# Fitting a nanobody to a Streptomyces acyl carrier protein

How can a binder grip a small helical surface where nonpolar side chains lie beside acidic ones? Covering the former releases water, while burying the latter is costly unless they find polar partners. This site on a Streptomyces acyl carrier protein poses that problem.

Target sequence: MTQHTAEAVGGGDTDYARVLEEVRGLIAEHLKIPLSEATAATQLLDLPGVDSLKLLQGLLTVEDHFDITFDEDEAPAVRSIGQVAALVVEALNSDRS

Starting nanobody: QVQLVETGGGLVQTGGSLRLSCKASGRTFSLKLMGWFRQAPGKERDFVAKISTGDGSTTYADSVKGRFTISRDNASNMVYLLMNNLKPEDTAVYYCAATPVDVPDGTEESIYLYWGQGTQVTVSS

In silico complex, binder last:
Amino acid sequence: MTQHTAEAVGGGDTDYARVLEEVRGLIAEHLKIPLSEATAATQLLDLPGVDSLKLLQGLLTVEDHFDITFDEDEAPAVRSIGQVAALVVEALNSDRS
Amino acid sequence: QVQLVETGGGLVQTGGSLRLSCKASGRTFSLKLMGWFRQAPGKERDFVAKISTGDGSTTYADSVKGRFTISRDNASNMVYLLMNNLKPEDTAVYYCAATPVDVPDGTEESIYLYWGQGTQVTVSS
């Protein structure tokens, strides 16, 4: 797998697999858990020590990383890391600036 | 931003047929995959079928292949699941699901952002 390209990765190329890997990393770092425990199926509120504030802070970290803003009506409904990544894809597709 | 409402569930005898409908409303133009999942009592939610909003390609779980047909009406934002030759093991709550994510393997529920409330299908022996 060849991955090393300049940051000119096509600009508008929203690849769920890439987004998922980045979201997994951001969440695992924020929550101080091994990356292996941050899978697409991982339910965020089932993780030990996670409350609504910590979840919100994690989502803000994701927003900052991708330079996006989640829809305030949609963000509270996500439950899994995979759904966070899907929400990121939706935001990136809507905001191609 | 997208709401999904299922209809068409009910009680049917083994060997019978049923057609489920899912009406999508809201910001539906962003959706890339739509599909059906089901959950039997005491079991995890399982993939049933999905359809691409782009090219209309379909994928089915092995357990329903040849018996179920998923289809989509772009004009009405409806997705259908035609279920033929129903068996008692098809008894479940059926959920419509949708996502703005376009991936080859759209059978994992974790990529589906929007979900309906579910409709009960009961297949009697």
């Amino acid at each position: 797998m060849t991955q090393h390209t300049a940051e000119a990765v096509g600009g508008g190329d929203t690849d769920y697999a890439r987004v998922l890997e980045e979201v997994r990393g951001l969440i695992a770092e924020h929550l101080k858990i091994p990356l292996s425990e941050a899978t697409a199926a991982t339910q965020l509120l089932d993780l030990p020590g996670v409350d609504s504030l910590k979840l919100l802070q994690g989502l803000l970290t994701v927003e900052d990383h991708f330079d996006i803003t989640f829809d305030e009506d949609e963000a509270p409904a996500v439950r899994s890391i995979g759904q966070v990544a899907a929400l990121v894809v939706e935001a990136l597709n809507s905001d191609r600036s | 931003q997208v709401q999904l409402v299922e209809t068409g569930g009910g009680l049917v005898q083994t060997g019978g047929s049923l057609r489920l409908s899912c009406k999508a409303s809201g910001r539906t133009f962003s959706l890339k995959l739509m599909g059906w999942f089901r959950q039997a009592p005491g079991k995890e939610r399982d993939f049933v079928a999905k359809i691409s909003t782009g090219d209309g390609s379909t994928t089915y779980a092995d357990s329903v292949k040849g018996r179920f047909t998923i289809s989509r009406d772009n004009a009405s934002n409806m997705v259908y699941l035609l279920m033929n030759n129903l068996k008692p093991e098809d008894t479940a709550v059926y959920y419509c699901a949708a996502t703005p994510v376009d991936v080859p393997d759209g059978t994992e529920e974790s990529i589906y952002l929007y979900w309906g409330q579910g409709t009960q299908v009961t297949v009697s022996s």

All structures and binding changes here come from computer prediction, with nothing measured in the lab. Numbering is sequential along each chain, without an antibody scheme. Target residues are labelled as such, and all others are the nanobody's. Each variant is made from and compared with the incumbent, the best design so far.

## 1. T99Y/I111M/Y112T

Problem: In the CDR3 loop, T99 grazes target A86, I111 rests on target Y16, and Y112's backbone hydrogen-bonds to target Q83. What does replacing all three do?

Solution: It is expected to hurt greatly, so the starting design stays. No reliable pose emerges; the larger residues at 99 and 111 may crowd the interface.

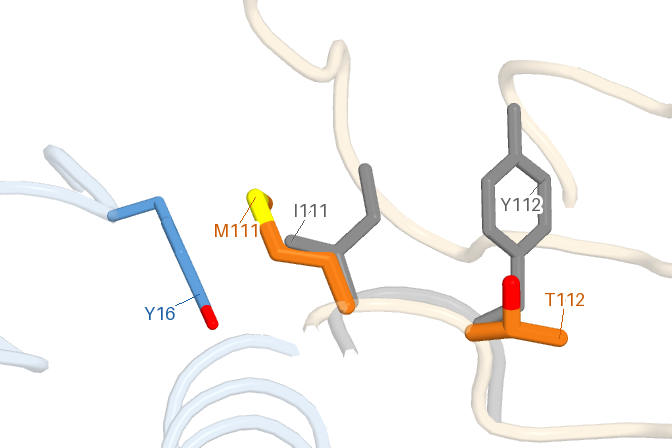
I111M/Y112T overlaid on the earlier pose near target Y16, with old side chains gray, new ones orange and target residues blue. Throughout, dashed lines are the polar contacts of just the one model drawn; the text follows the consensus of the predictions, so the two can differ.

## 2. S110D/Y112D

Problem: S110 and Y112 both hydrogen-bond to target Q83 through their backbones. How do aspartates compare?

Solution: The variant is far less likely to bind, by the model, and has no dependable placement. Added negative charge plausibly suits this acidic target poorly.

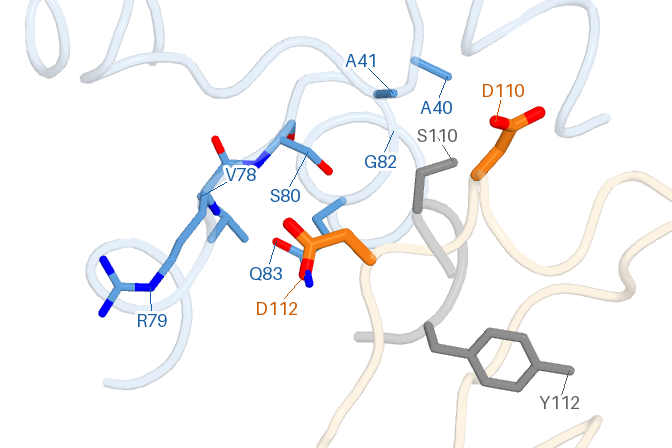
S110D/Y112D overlaid on the earlier pose near target S80 and Q83.

## 3. T99A/V101N

Problem: T99 brushes target A86, while V101 nestles among target Y16, A86 and V89. What follows from alanine and asparagine?

Solution: The pair is expected to hurt badly, leaving the pose uncertain. A polar amide probably matches that nonpolar patch less well than valine.

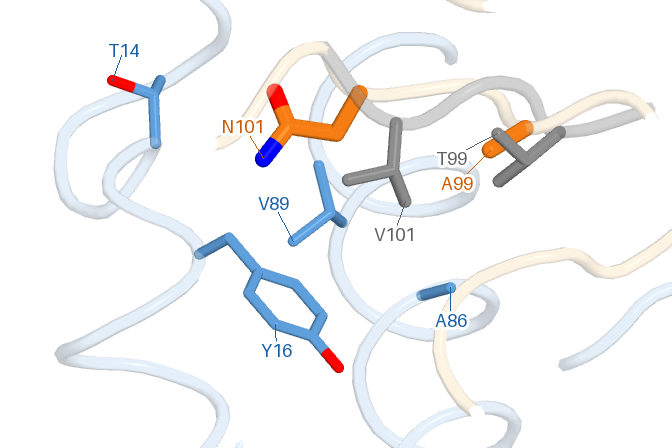
T99A/V101N near target Y16, A86 and V89.

## 4. V101F/V103W/Y114R

Problem: Both valines touch target Y16, and Y114 lies against target E74 while hydrogen-bonding to target E90. How do two aromatics and an arginine fare?

Solution: By the model, binding is much less likely, with no trustworthy pose. The rings may be too bulky, though the arginine could also contribute.

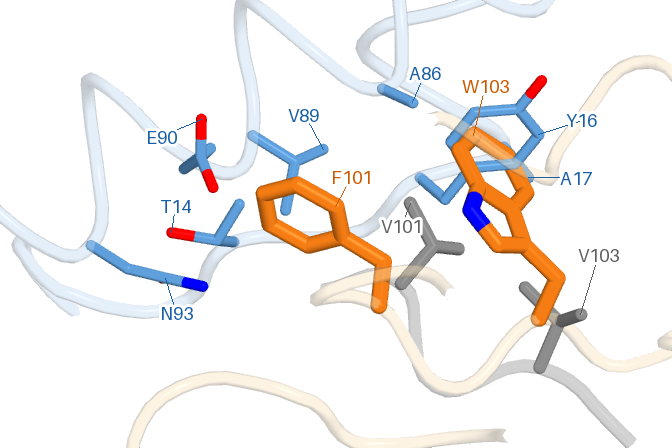
V101F/V103W overlaid on the earlier pose near target Y16 and V89.

## 5. M34T/V103T/S110A

Problem: M34 in CDR1 makes no lasting contact, V103 touches target Y16, and S110 bonds backbone to backbone with target Q83. What do these mutations change?

Solution: Predicted binding is about level, and the incumbent stays. A110 keeps the backbone bond and meets target A40. T103 loses its contact, and R27 loses a hydrogen bond to target S94, so gains and losses may cancel.

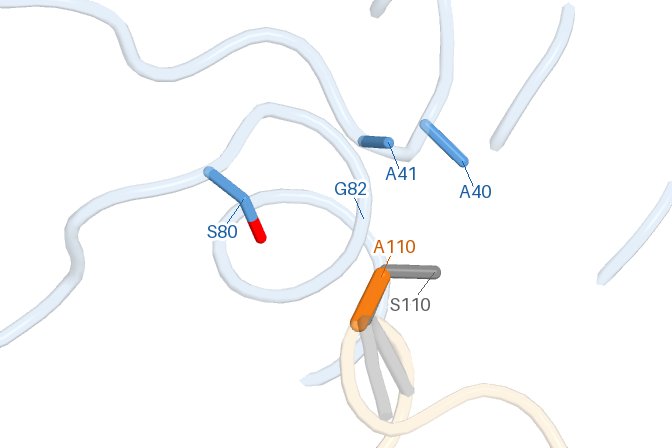
S110A near target A40, A41 and S80.

## 6. R27K/V101L/S110V

Problem: R27 in CDR1 hydrogen-bonds to target S94, V101 occupies the nonpolar patch, and S110 holds target Q83's backbone. What about lysine, leucine and valine?

Solution: Together they are expected to hurt severely. Without a credible pose, crowding at 101 or 110 is only a guess.

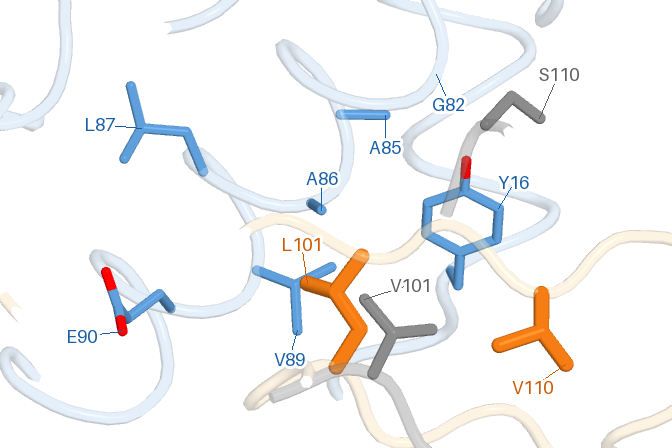
V101L/S110V overlaid on the earlier pose near target Y16, G82 and A86.

## 7. P100Y/I111A/Y114F

Problem: P100 leans on target E90, I111 on target Y16, and Y114 contacts target E74 and E90. How does this combination fare?

Solution: It is expected to help and becomes the incumbent. Y100 hydrogen-bonds to target E74 and lies against target E74, L87 and E90. A111 still touches target Y16, and F114 keeps target E74 but gives up the hydroxyl's bond. R27 trades target S94 for salt bridges with target E74 and E90. Tyrosine's ring and hydroxyl plausibly suit this mixed surface, though no mutation can be credited alone.

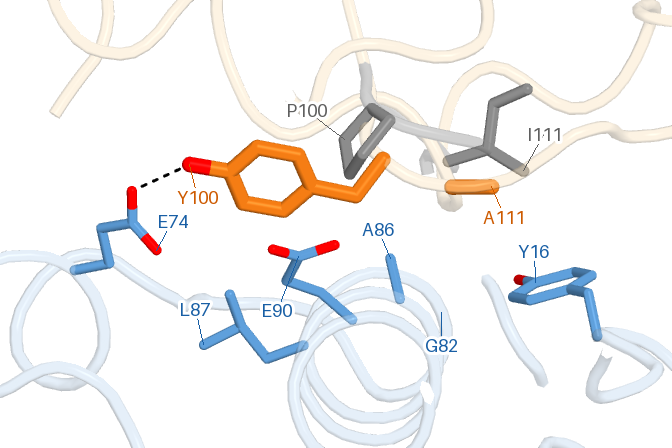
P100Y/I111A near target Y16, E74, L87 and E90.

## 8. S30F/Y100N

Problem: S30 in CDR1 hydrogen-bonds to target E90, and Y100 spans target E74, L87 and E90. What if one gains a ring and the other loses it?

Solution: The model makes binding far less likely and settles on no clear pose. Removing the serine hydroxyl and tyrosine ring may undo contacts with both glutamates.

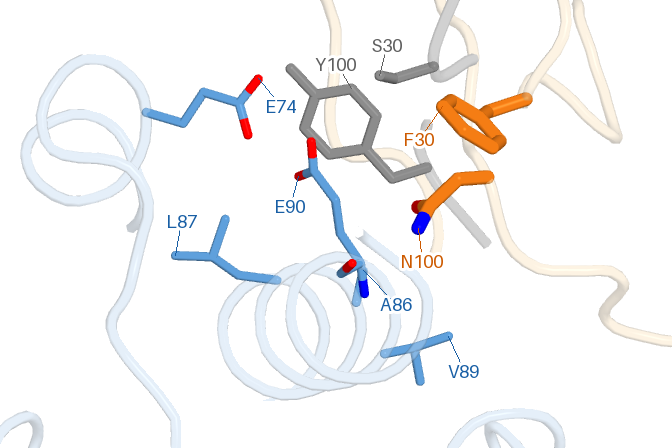
S30F/Y100N near target E74, L87 and E90.

## 9. P104E/L113Y

Problem: P104 has no regular partner, while L113 sits against target Q83, A86 and L87. What do glutamate and tyrosine bring?

Solution: They are expected to hurt considerably, and placement is unreliable. Tyrosine may overfill leucine's space, or glutamate may loosen the loop and repel the target.

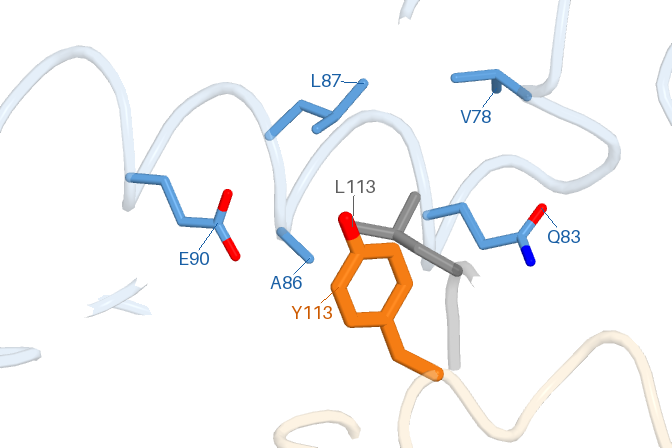
L113Y near target Q83, A86 and L87.

## 10. S110Y/L113F

Problem: S110 now touches target A40 and A41, with backbone bonds to target S80 and Q83. L113 contacts target Q83, A86 and L87. How do rings compare?

Solution: This variant is much less likely to bind, by the model. F113 additionally reaches target E74, A77 and V78 but leaves target A86. Y110 loses the bond to target Q83, and A111 leaves target Y16, suggesting that bulk displaces the loop.

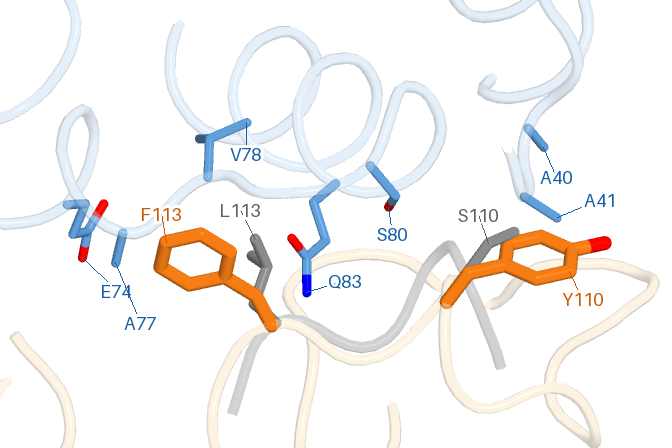
S110Y/L113F near target A40, A41, V78 and Q83.

## 11. Y100P/S110A/F114Y

Problem: Y100 and F114 both contact target E74, and S110 adjoins target A40 and A41. What does restoring two original residues alongside S110A do?

Solution: It is expected to hurt greatly. Y114 hydrogen-bonds to target E74 and E90, but P100 touches only target E90, and A110 lacks the contact with target A41. Losing Y100's broad coverage is a likely cause.

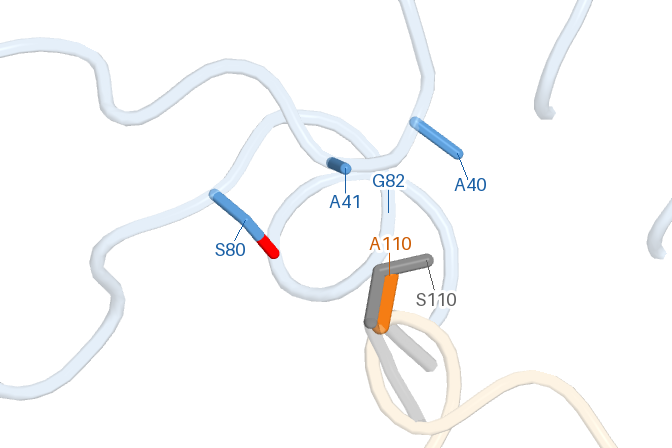
S110A near target A40, A41 and G82.

## 12. T99S/P104Q/S110N

Problem: T99 skims target A86, P104 lacks a steady contact, and S110 meets target A40 and A41. How do these polar replacements fare?

Solution: Modelled binding becomes far less likely. S99 and N110 keep the old contacts, Q104 grazes target D13, and A111 loses target Y16. These small shifts do not readily explain the drop.

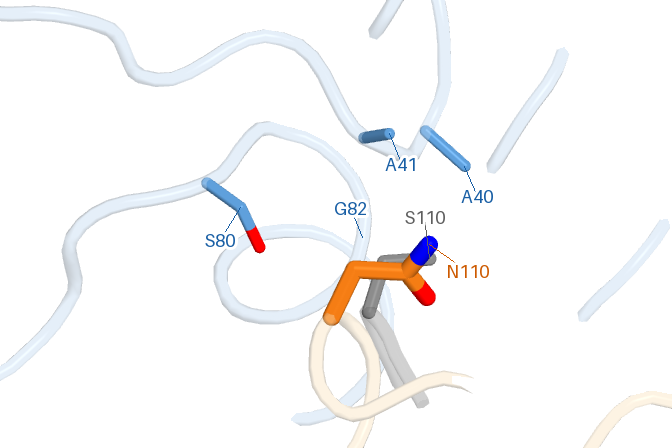
S110N near target A40, A41 and S80.

## 13. L33A/S110A

Problem: L33 in CDR1 has no consistent target contact, while S110 engages target A40, A41, S80 and Q83. What do two alanines do?

Solution: They are expected to help, and both are carried forward. A110 keeps serine's contacts and A33 gains none, so the contacts leave the improvement unexplained.

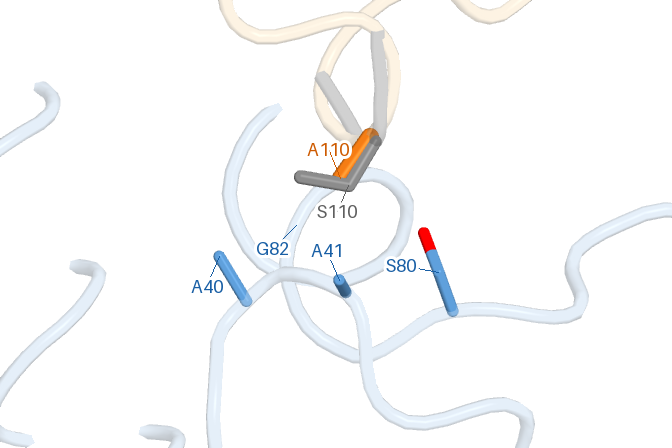
S110A near target A40, A41, S80 and G82.

## 14. F29S/V103A

Problem: F29 in CDR1 has no stable target partner, and V103 only brushes target D13. What does shrinking both do?

Solution: The variant is about as likely to bind, by the model, and is not kept. Neither new residue holds a contact, suggesting that both positions are peripheral.

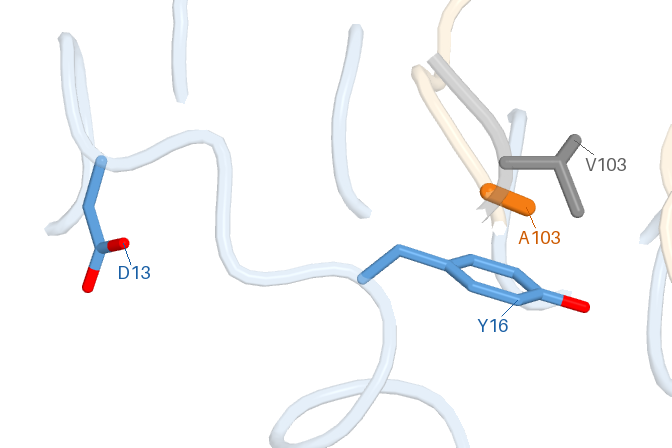
V103A near target D13 and Y16.

## 15. D102R/A111L/Y112F

Problem: D102 grazes target G12 and D13, A111 touches target Y16, and Y112's backbone bonds to target Q83. What comes of reversing a charge and adding hydrophobicity?

Solution: The mutations are expected to hurt sharply, with no convincing pose. The cause is unclear, since the starting design accommodates leucine-sized isoleucine at 111.

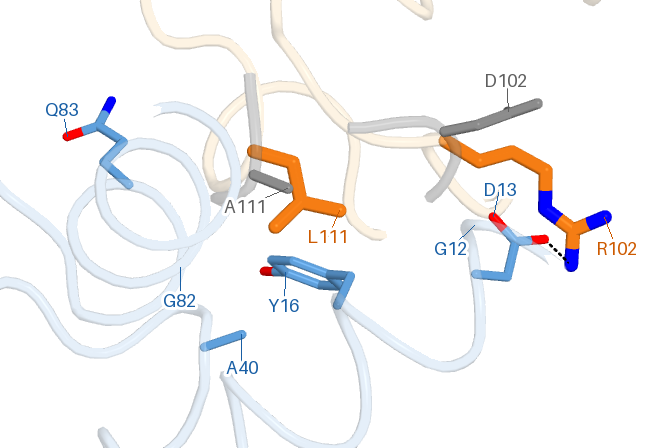
D102R/A111L near target G12, D13 and Y16.

## 16. V101L/D102H/A110N

Problem: V101 meets target Y16, A86 and V89, D102 skims target D13, and A110 abuts target A40 and A41. How do larger residues fare?

Solution: By the model, they make binding far less likely and the pose indefinite. V101L and asparagine at 110 each appear in earlier setbacks, hinting at limited room.

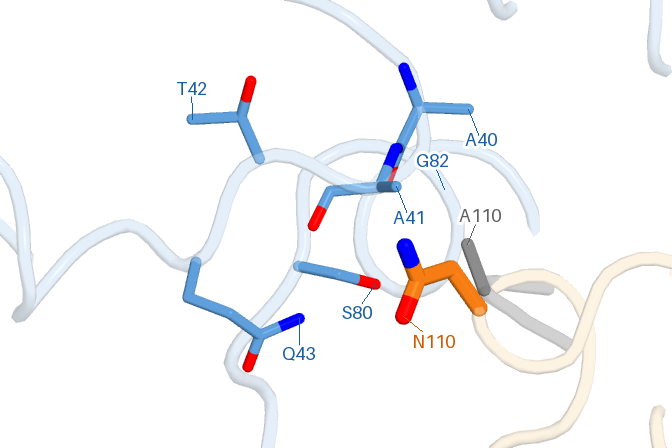
A110N overlaid on the earlier pose near target A40, A41 and S80.

## 17. S30Y/Y112N

Problem: S30 touches and hydrogen-bonds to target E90, and Y112's backbone holds target Q83. What do tyrosine and asparagine change?

Solution: They are expected to hurt heavily, and no firm pose results. A ring at 30 may crowd target E90, or Y112's ring may support the loop's shape.

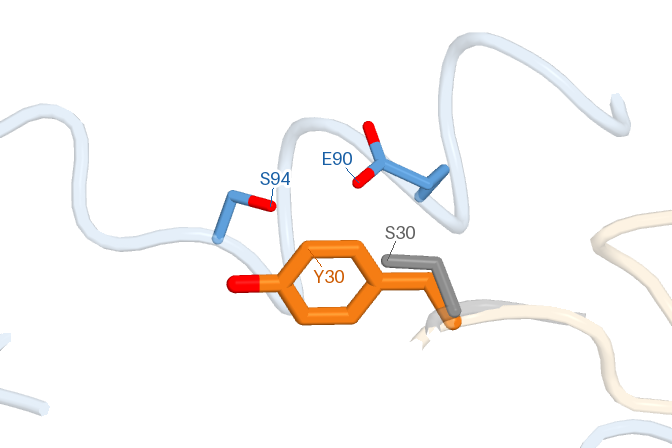
S30Y overlaid on the earlier pose near target E90 and S94.

## 18. G54S/V103A/T107V

Problem: G54 in CDR2 and T107 in CDR3 make no persistent contact, and V103 grazes target D13. What does mutating these three do?

Solution: The variant is more likely to bind, by the model, and becomes the incumbent. V107 settles against target Y16, while S54 and A103 hold no contacts. Swapping threonine's hydroxyl for a methyl plausibly suits the aromatic ring, though T107V is not tested alone.

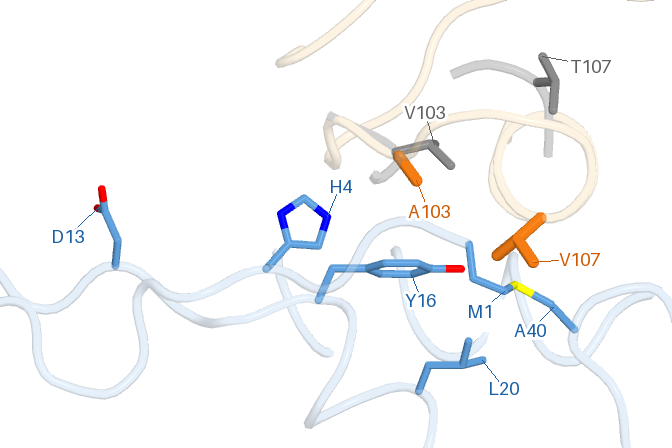
V103A/T107V near target D13, Y16 and L20.

## What does this target want from a binder?

The best design is variant 18, carrying L33A/G54S/P100Y/V103A/T107V/S110A/I111A/Y114F. By the model, it is far more likely to bind than the start, and its interface is confidently predicted.

Final nanobody: QVQLVETGGGLVQTGGSLRLSCKASGRTFSLKAMGWFRQAPGKERDFVAKISTSDGSTTYADSVKGRFTISRDNASNMVYLLMNNLKPEDTAVYYCAATYVDAPDGVEEAAYLFWGQGTQVTVSS

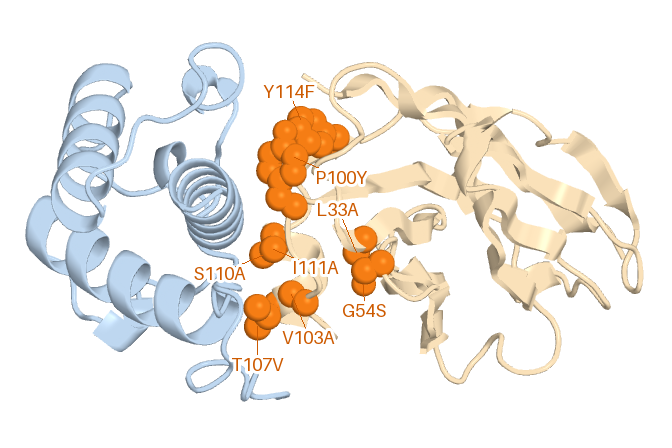
The final complex, with the target pale blue, the nanobody pale orange and side chains that differ from the start as orange spheres.

The predictions favor compact nonpolar CDR3 side chains: V101, V107 and A111 around target Y16, and L113 against target A86 and L87. Position 110 does best with alanine or serine, its backbone bonding to target S80 and Q83. Around target E74 and E90, they favor aromatic Y100 and F114, positively charged R27 and the small hydrogen-bonding S30.

They argue against extra bulk at 30, 101, 110 and 113, a polar residue at 101, acids at 110 and 112, and replacing Y100 or Y112. Because every variant combines mutations, these preferences for single positions remain inferences.